The starting design was a nanobody (VHH) of 113 residues, set against a bacterial nucleotidyltransferase domain-containing protein. Everything said here about structures and binding comes from computation, not measurement.

Target sequence: MTAPVKQIDIKPEELQAVRKILEKHVPEFDVCAFGSRVQWKASRTSDLDLVVMTDKPLSLLQLIDLKEDFSNSDLSFKVDLVDWGATSENFKKIIEKQAVLIHKGNSK

Starting nanobody sequence: DVQLQASGGGSVQAGGSLRLSCVASQNLSIRFFLGWYRQVPGSQRERVALINPVQKDYAGSVEGRFTISRDNAKNSIYLQMNNLKPEDSAVYYCRALRTREYWGQGTQVTVSS

Predicted starting complex, target first:
Amino acid sequence: MTAPVKQIDIKPEELQAVRKILEKHVPEFDVCAFGSRVQWKASRTSDLDLVVMTDKPLSLLQLIDLKEDFSNSDLSFKVDLVDWGATSENFKKIIEKQAVLIHKGNSK
Amino acid sequence: DVQLQASGGGSVQAGGSLRLSCVASQNLSIRFFLGWYRQVPGSQRERVALINPVQKDYAGSVEGRFTISRDNAKNSIYLQMNNLKPEDSAVYYCRALRTREYWGQGTQVTVSS
């Protein structure tokens, strides 16, 4: 039995807005969604859980600037950001089982 | 909602030390970005120190003198402030940021010559 094609439970225009913010702050990194919006358990106001797929942790300033742009956006939901490089191995395993790529990073 | 209670401010002579504390009303998961900011009347609030599970970051003016730390069991963050200078006088605010930001009420630090 093949796994279903993963989709993200947000409107197309919301996904474009999310991608625009990601391209502004972390253009070089893959970003995945996980959590209720990819598990089909979300309500209208559920958070969007994102993970920036880093090898080394992002600088605190870079990550805070990204969080602030999401916080100040007009999205109907809040965005909860995780830095892969600063995440425990147990949580990484949870994310890997459900991750959906929403932003493809540019190589250096 | 997260409530933050800042404390530990006071008056001290230059060269002295203070330790600020900020207690959260609930467990602050590793997803929160935590920090201390300060504000002098008439100026914008400025970043002093930030912490996450793997990194700390300091404003240049306090690096080497201040240390931010976190105690998950007590839902607290701290700012150890050593070798205080008159220009460190300000109201110090703790901040917790995840999907939205939360601020403590501030604690006054006054450093006299």

Numbering runs sequentially along each chain, not by an antibody scheme. Mutations always refer to the nanobody.

The nanobody lay across a target helix and the neighboring strands. Its F33 (CDR1), L50 (CDR2) and L97 (CDR3) covered the helical face formed by target L60, L63, I64 and K67, while framework R47 touched target L61. In CDR2, N52, Q55 and D57 gathered around target L60, and V54 reached target P57 and A86. Arginines supplied salt bridges: R31 to target D49 and D80, R98 to target D80, and R95 to target E68.

## Design 1: F33I + N52Y

F33 had rested on target L60, L63, I64 and K67, and N52 on L60 alone. Together, the mutations were predicted to improve binding, and both were carried forward. I33 kept all but L60, while Y52 covered target L60 and L63. The smaller residue at 33 may have made room for the ring at 52, though neither mutation was tested alone.

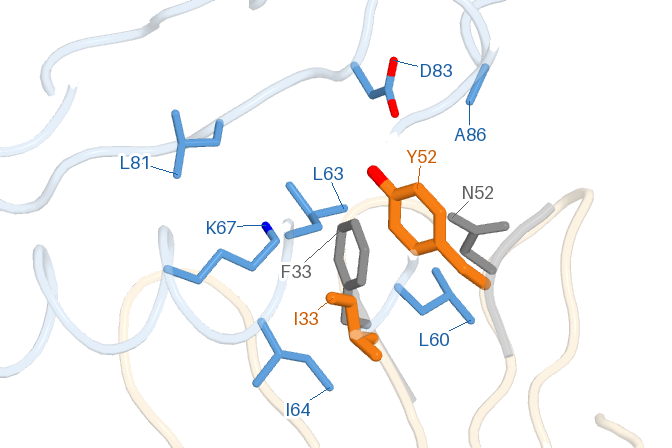
F33I + N52Y beside target L60, L63, I64 and K67, with old side chains gray, new ones orange and target residues blue. Only one of the repeated predictions is pictured each time, with dashes for its possible hydrogen bonds; the text follows the consensus of the predictions, so the two can differ.

## Design 2: R31Y + L50P + L97E

R31 had paired with target D49 and D80, L50 had touched target L60 and I64, and L97 had lain against target I64 and K67. This design ranked far lower than the best design so far, and no reliable binding mode emerged. Removing a positive charge, constraining the backbone with proline and placing an acid against a hydrophobic surface could each have contributed.

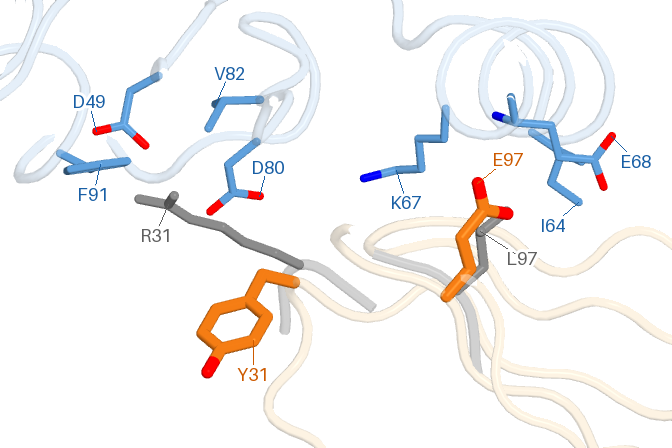
R31Y and L97E overlaid on the earlier pose, near target D49, I64, K67 and D80.

## Design 3: Q55F

Q55 had hydrogen-bonded to the backbone of target L58 and touched P57 and L60. Phenylalanine was predicted to be severely damaging, and the complex could not be placed with confidence. Its ring cannot replace the amide's hydrogen bond, which probably helped anchor CDR2.

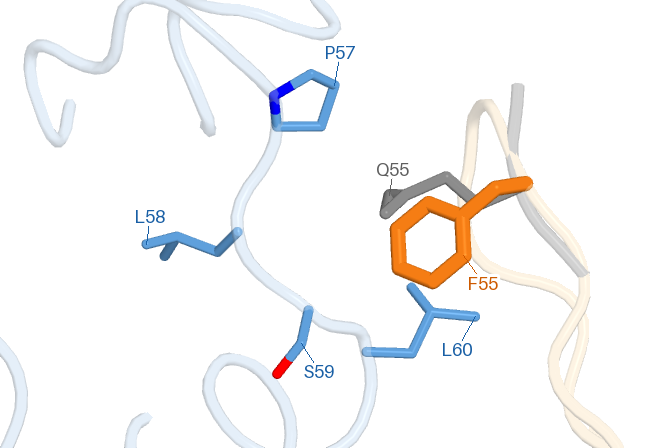
Q55F superimposed on the earlier pose, by target P57, L58 and L60.

## Design 4: L50V + R100I

L50 had contacted target L60 and I64, while R100 in CDR3 sat near the like-charged target K78. Predicted affinity was much lower, with no dependable pose. Any relief of repulsion was apparently outweighed, perhaps because the shorter valine no longer reached the helix.

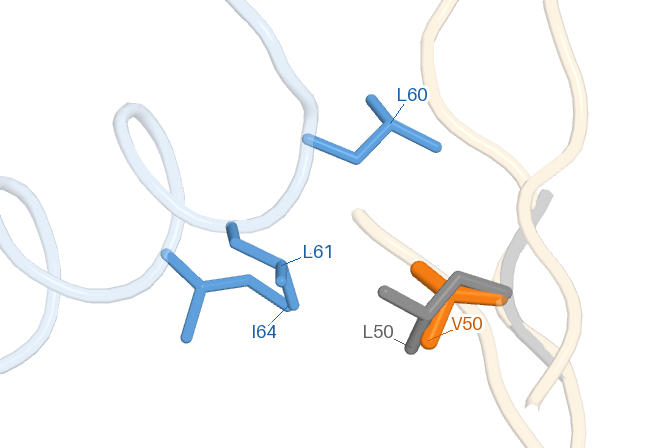
L50V laid onto the earlier pose, near target L60, L61 and I64.

## Design 5: P53S

P53, in CDR2, had made no lasting contact with the target. Serine was predicted to boost binding greatly, and this became the best design so far. S53 hydrogen-bonded to the backbone of target A86, and neighboring Y52 now lay against target D83 and bonded to its backbone. Replacing proline supplied hydrogen-bond donors and probably let the loop settle closer.

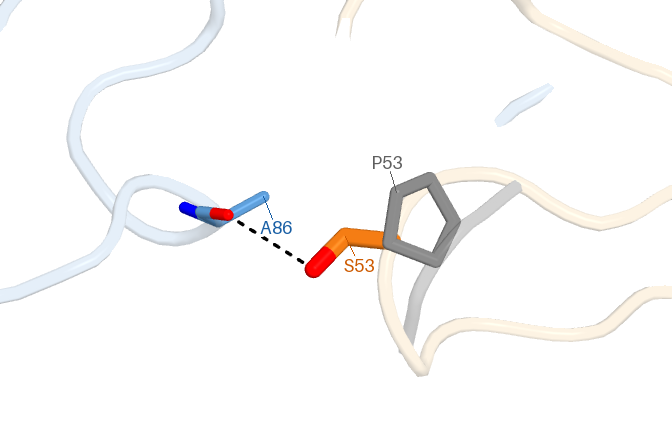
P53S next to target A86.

## Design 6: I33F + Y52N + Q55R

I33 had touched target L63, I64 and K67. Y52 had spanned target L60, L63, D83 and A86, and Q55 had bonded to the target L58 backbone. The combination was predicted to impair binding sharply. R55 kept that bond and added one to target P57, but N52 touched only L60, and S53 lost its bond to target A86. Weaker anchoring around position 52 is a plausible cause.

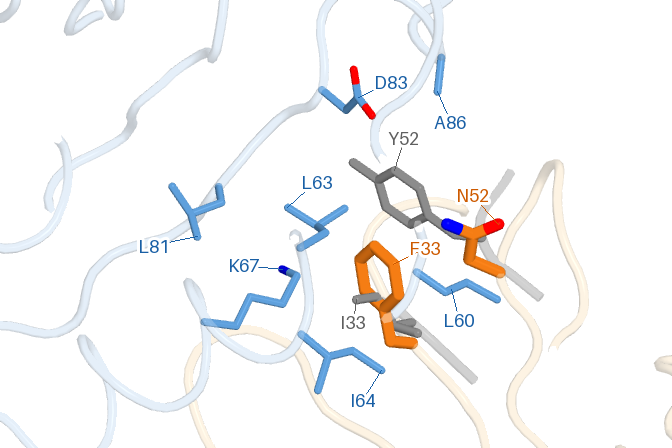
I33F and Y52N among target L60, L63, K67, D83 and A86.

## Design 7: I51V + L97Y + R98L

I51 in CDR2 had only grazed target L60, L97 had met target I64 and K67, and R98 had paired with target D80. The resulting design ranked much lower. Y97 and L98 both hydrogen-bonded to target K67, with backbone atoms involved, but the salt bridge from 98 was gone, as was that from R31 to target D49. The new bonds seemingly could not replace the charge pairing.

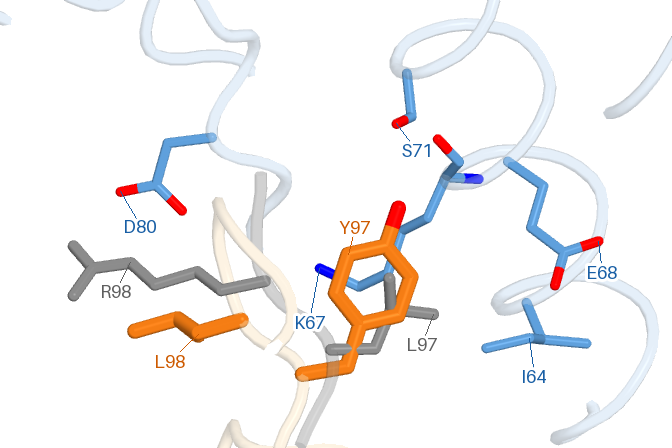
L97Y and R98L near target I64, K67 and D80.

## Design 8: I33F + Y52N + D57E

I33 had sat on the target helix, Y52 had reached from it to target D83 and A86, and D57 had touched target L60. Predicted affinity was far lower. E57 extended to target L61, but F33 missed target I64, N52 retained only L60, and the S53 bond disappeared. The resemblance to design 6 pointed to the shared reversions at 33 and 52.

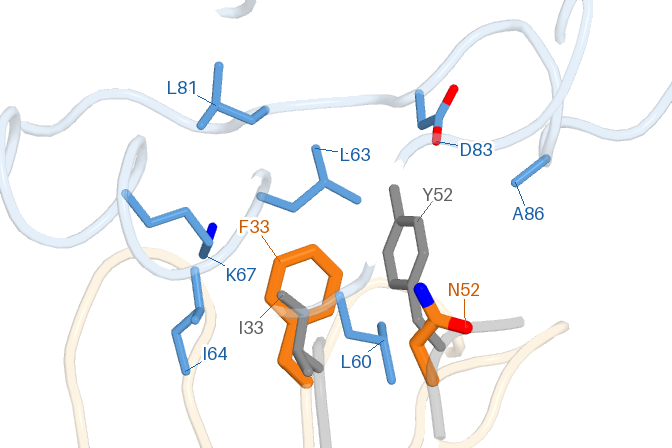
I33F and Y52N with target L60, L63, I64 and D83.

## Design 9: Y52W + D57Y + R98N

Y52 had bonded to the target D83 backbone, D57 had leaned on target L60, and R98 had paired with target D80. These mutations were predicted to diminish binding greatly. W52 held target L60 and L63 but lost D83 and A86, Y57 moved to target L61, and N98 bonded to target K67. Although R47 gained salt bridges to target D65 and E68, the losses along the strands probably mattered more.

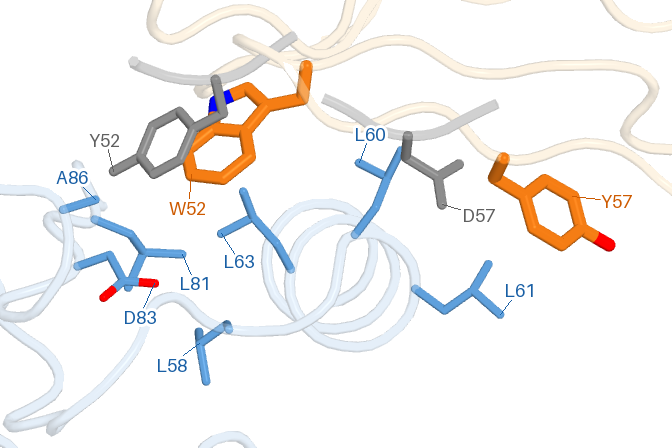
Y52W and D57Y around target L60, L61, L63 and D83.

## Design 10: R95N + R98L

These CDR3 arginines had formed salt bridges, R95 with target E68 and R98 with target D80. Replacing both was predicted to be highly damaging, and the model found no convincing arrangement. Neutral side chains would leave those acids less well compensated, though each arginine's share remained unknown.

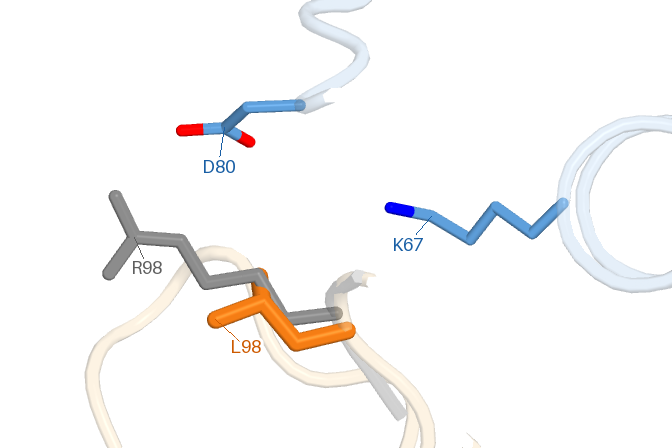
R98L near target K67 and D80.

## Design 11: Q55H + L97T

Q55 had held the target L58 backbone and touched L60, while L97 had covered target I64 and K67. The pair ranked far lower. H55 lay against target P57 and A86 without the hydrogen bond, and T97 reached only K67. Both a polar anchor and a hydrophobic contact had gone, and either could account for the drop.

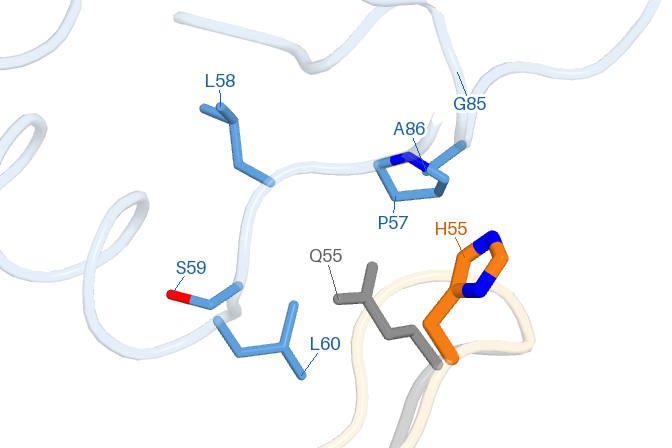
Q55H by target P57, L58, L60 and A86.

## Design 12: Y52R + L97V

Y52 had stretched from target L60 and L63 to D83 and A86, and L97 had rested on target I64 and K67. This pair was predicted to impair binding. V97 preserved leucine's contacts. R52 formed a salt bridge with target D83 but lost the backbone bond and the A86 contact, and S53 also let go of A86, suggesting a poorer CDR2 fit.

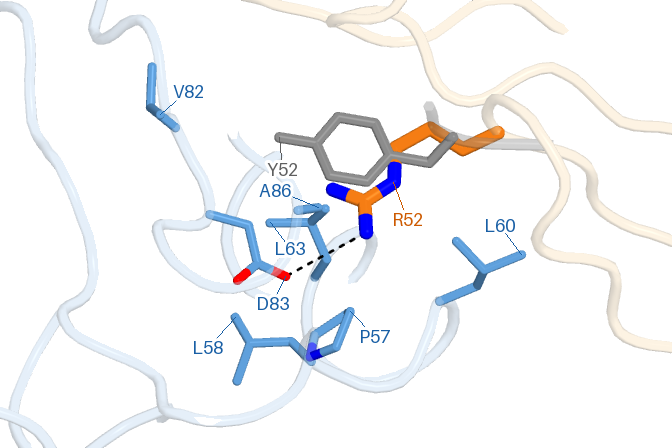
Y52R near target L60, L63, D83 and A86.

## Design 13: I51F + D57L

I51 had brushed target L60, and D57 had sat against it. Predicted affinity was markedly lower. F51 made no stable target contact, and L57 shifted to target L61. Farther away, Y52 lost its bond to target D83 and R31 lost target D49 and V82, so the added bulk may have nudged the whole nanobody.

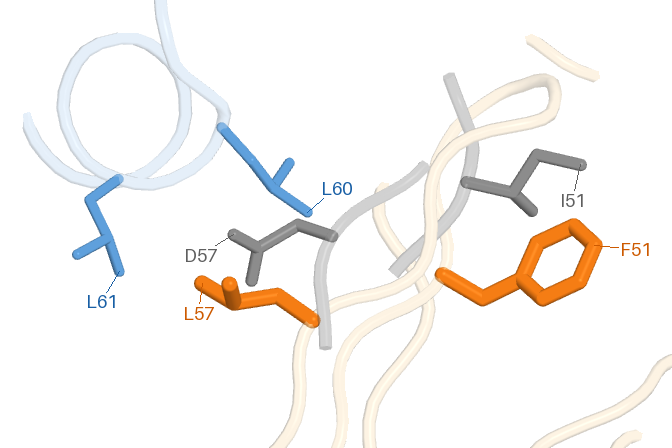
I51F + D57L beside target L60 and L61.

## Design 14: I51W + Q55F + R100H

I51 had scarcely met the target, Q55 had bonded to the target L58 backbone, and R100 had been close to target K78. The set was predicted to diminish binding substantially. W51 found no lasting partner, H100 touched K78, and F55 rested on target P57 and A86 without the hydrogen bond. Given design 3, Q55F may have been enough to explain the result.

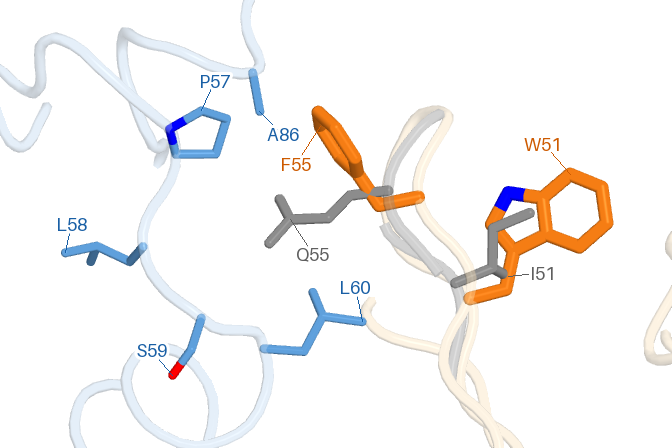
I51W and Q55F near target P57, L58, L60 and A86.

## Design 15: R31D + T99Y

R31 had paired with target D49 and D80 and touched V82 and F91. T99 in CDR3 had contacted target K78 and D80, with a backbone hydrogen bond to S71. This design ranked far lower and yielded no trustworthy pose. Aspartate facing target acids would probably be repelled, and the bulky tyrosine may have added strain.

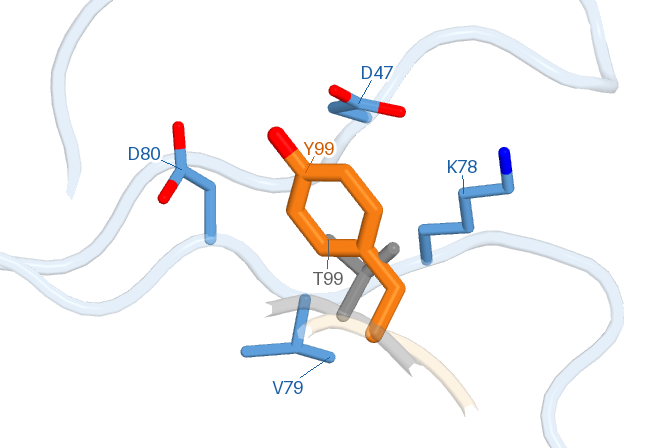
T99Y by target K78, V79 and D80.

## Design 16: Y52R

Y52 had covered target L60, L63, D83 and A86 and bonded to the D83 backbone. On its own, arginine was predicted to be damaging. As in design 12, R52 kept the leucine contacts and paired with D83, while S53 lost its bond to target A86. Tyrosine's ring and backbone bond appeared to suit this site better than a salt bridge.

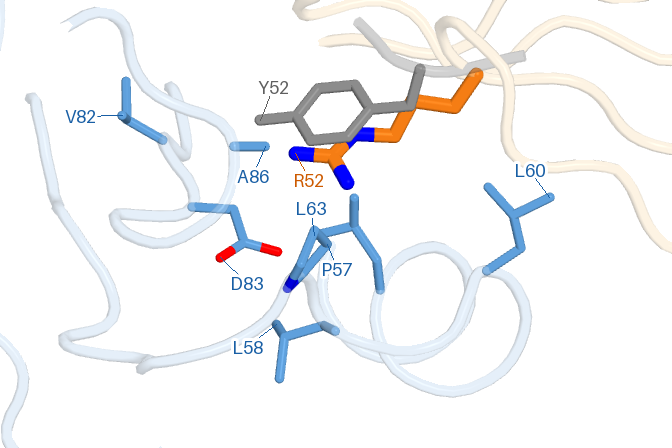
Y52R with target L60, L63, D83 and A86.

## Design 17: R31K

R31 had bridged to target D49 and D80 while touching V82 and F91. Lysine was predicted to be tolerated, ranking about the same, and arginine was retained. K31 kept everything except the D49 bridge. A long, positive side chain reaching target D80 therefore seemed sufficient.

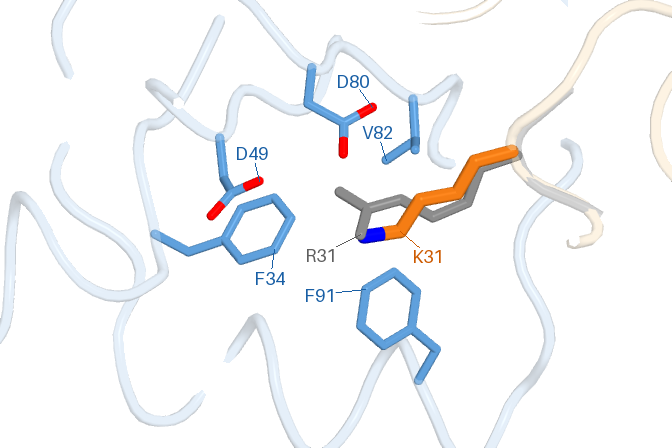
R31K among target D49, D80, V82 and F91.

## Design 18: L50Y + Y52R

L50 had contacted target L60 and I64, and Y52 had linked the helix to target D83 and A86. Predicted affinity was much lower. R52 behaved as before, while Y50 touched only I64. Because the drop exceeded that of Y52R alone, tyrosine at 50 probably added its own cost by fitting the helix less well than leucine.

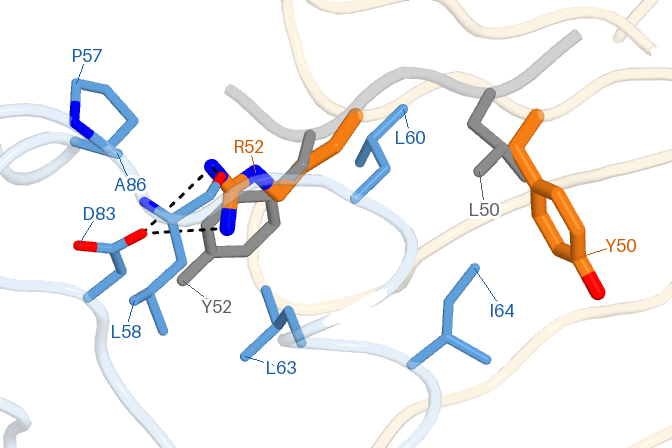
L50Y + Y52R near target L60, L63, I64 and D83.

## Design 19: S29N + I30F + K56F

S29 and I30 in CDR1 had made no consistent target contact, and K56 in CDR2 had only skimmed target L60. The combination was predicted to be advantageous and was kept. F30 settled against target F91, and S53 gained packing against target A86, while N29 and F56 contributed little direct contact. The aromatic pairing is an attractive explanation, but no design isolated it.

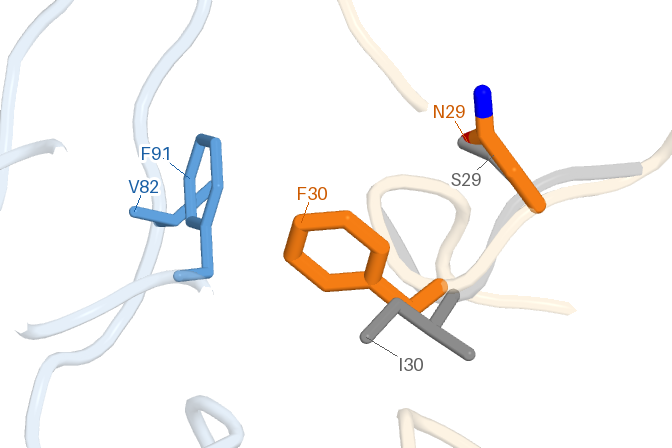
S29N and I30F near target V82 and F91.

## The overall result

Design 19 was the best overall, carrying S29N + I30F + F33I + N52Y + P53S + K56F. It ranked far higher than the starting design, and its interface was predicted with confidence.

Final nanobody sequence: DVQLQASGGGSVQAGGSLRLSCVASQNLNFRFILGWYRQVPGSQRERVALIYSVQFDYAGSVEGRFTISRDNAKNSIYLQMNNLKPEDSAVYYCRALRTREYWGQGTQVTVSS

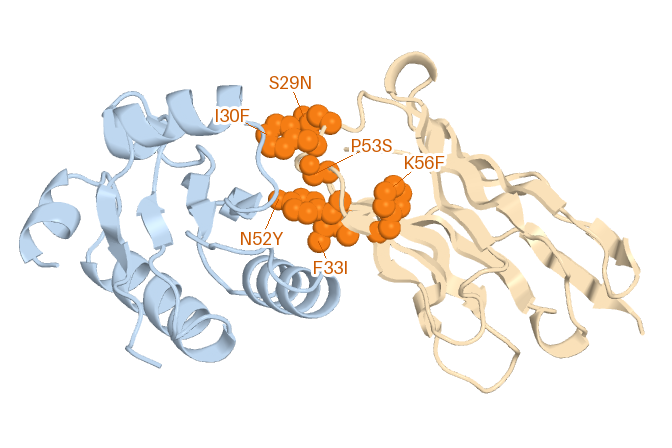
The whole final complex, with the target pale blue, the nanobody pale orange and side chains that differ from the start as orange spheres.

## What this target wants

Against the helical face of target L60, L63, I64 and K67, the predictions favored aliphatic side chains: isoleucine at nanobody position 33 and leucines at 50 and 97. In CDR2, they favored groups that hydrogen-bond to the target backbone, with Y52 reaching target D83, S53 reaching A86 and Q55 reaching L58. P53S was the clearest gain from a single mutation.

The target's acids were best met by positive residues: arginine or lysine at 31 and arginine at 98 for target D80, and arginine at 95 for target E68. Phenylalanine at 30 may usefully extend the interface to target F91.

The predictions argued against proline at 53, arginine at 52 and phenylalanine at 55. With less certainty, since these mutations came in combinations, they also disfavored replacing L50 or D57, enlarging I51, and removing the positive charge at 31, 95 or 98.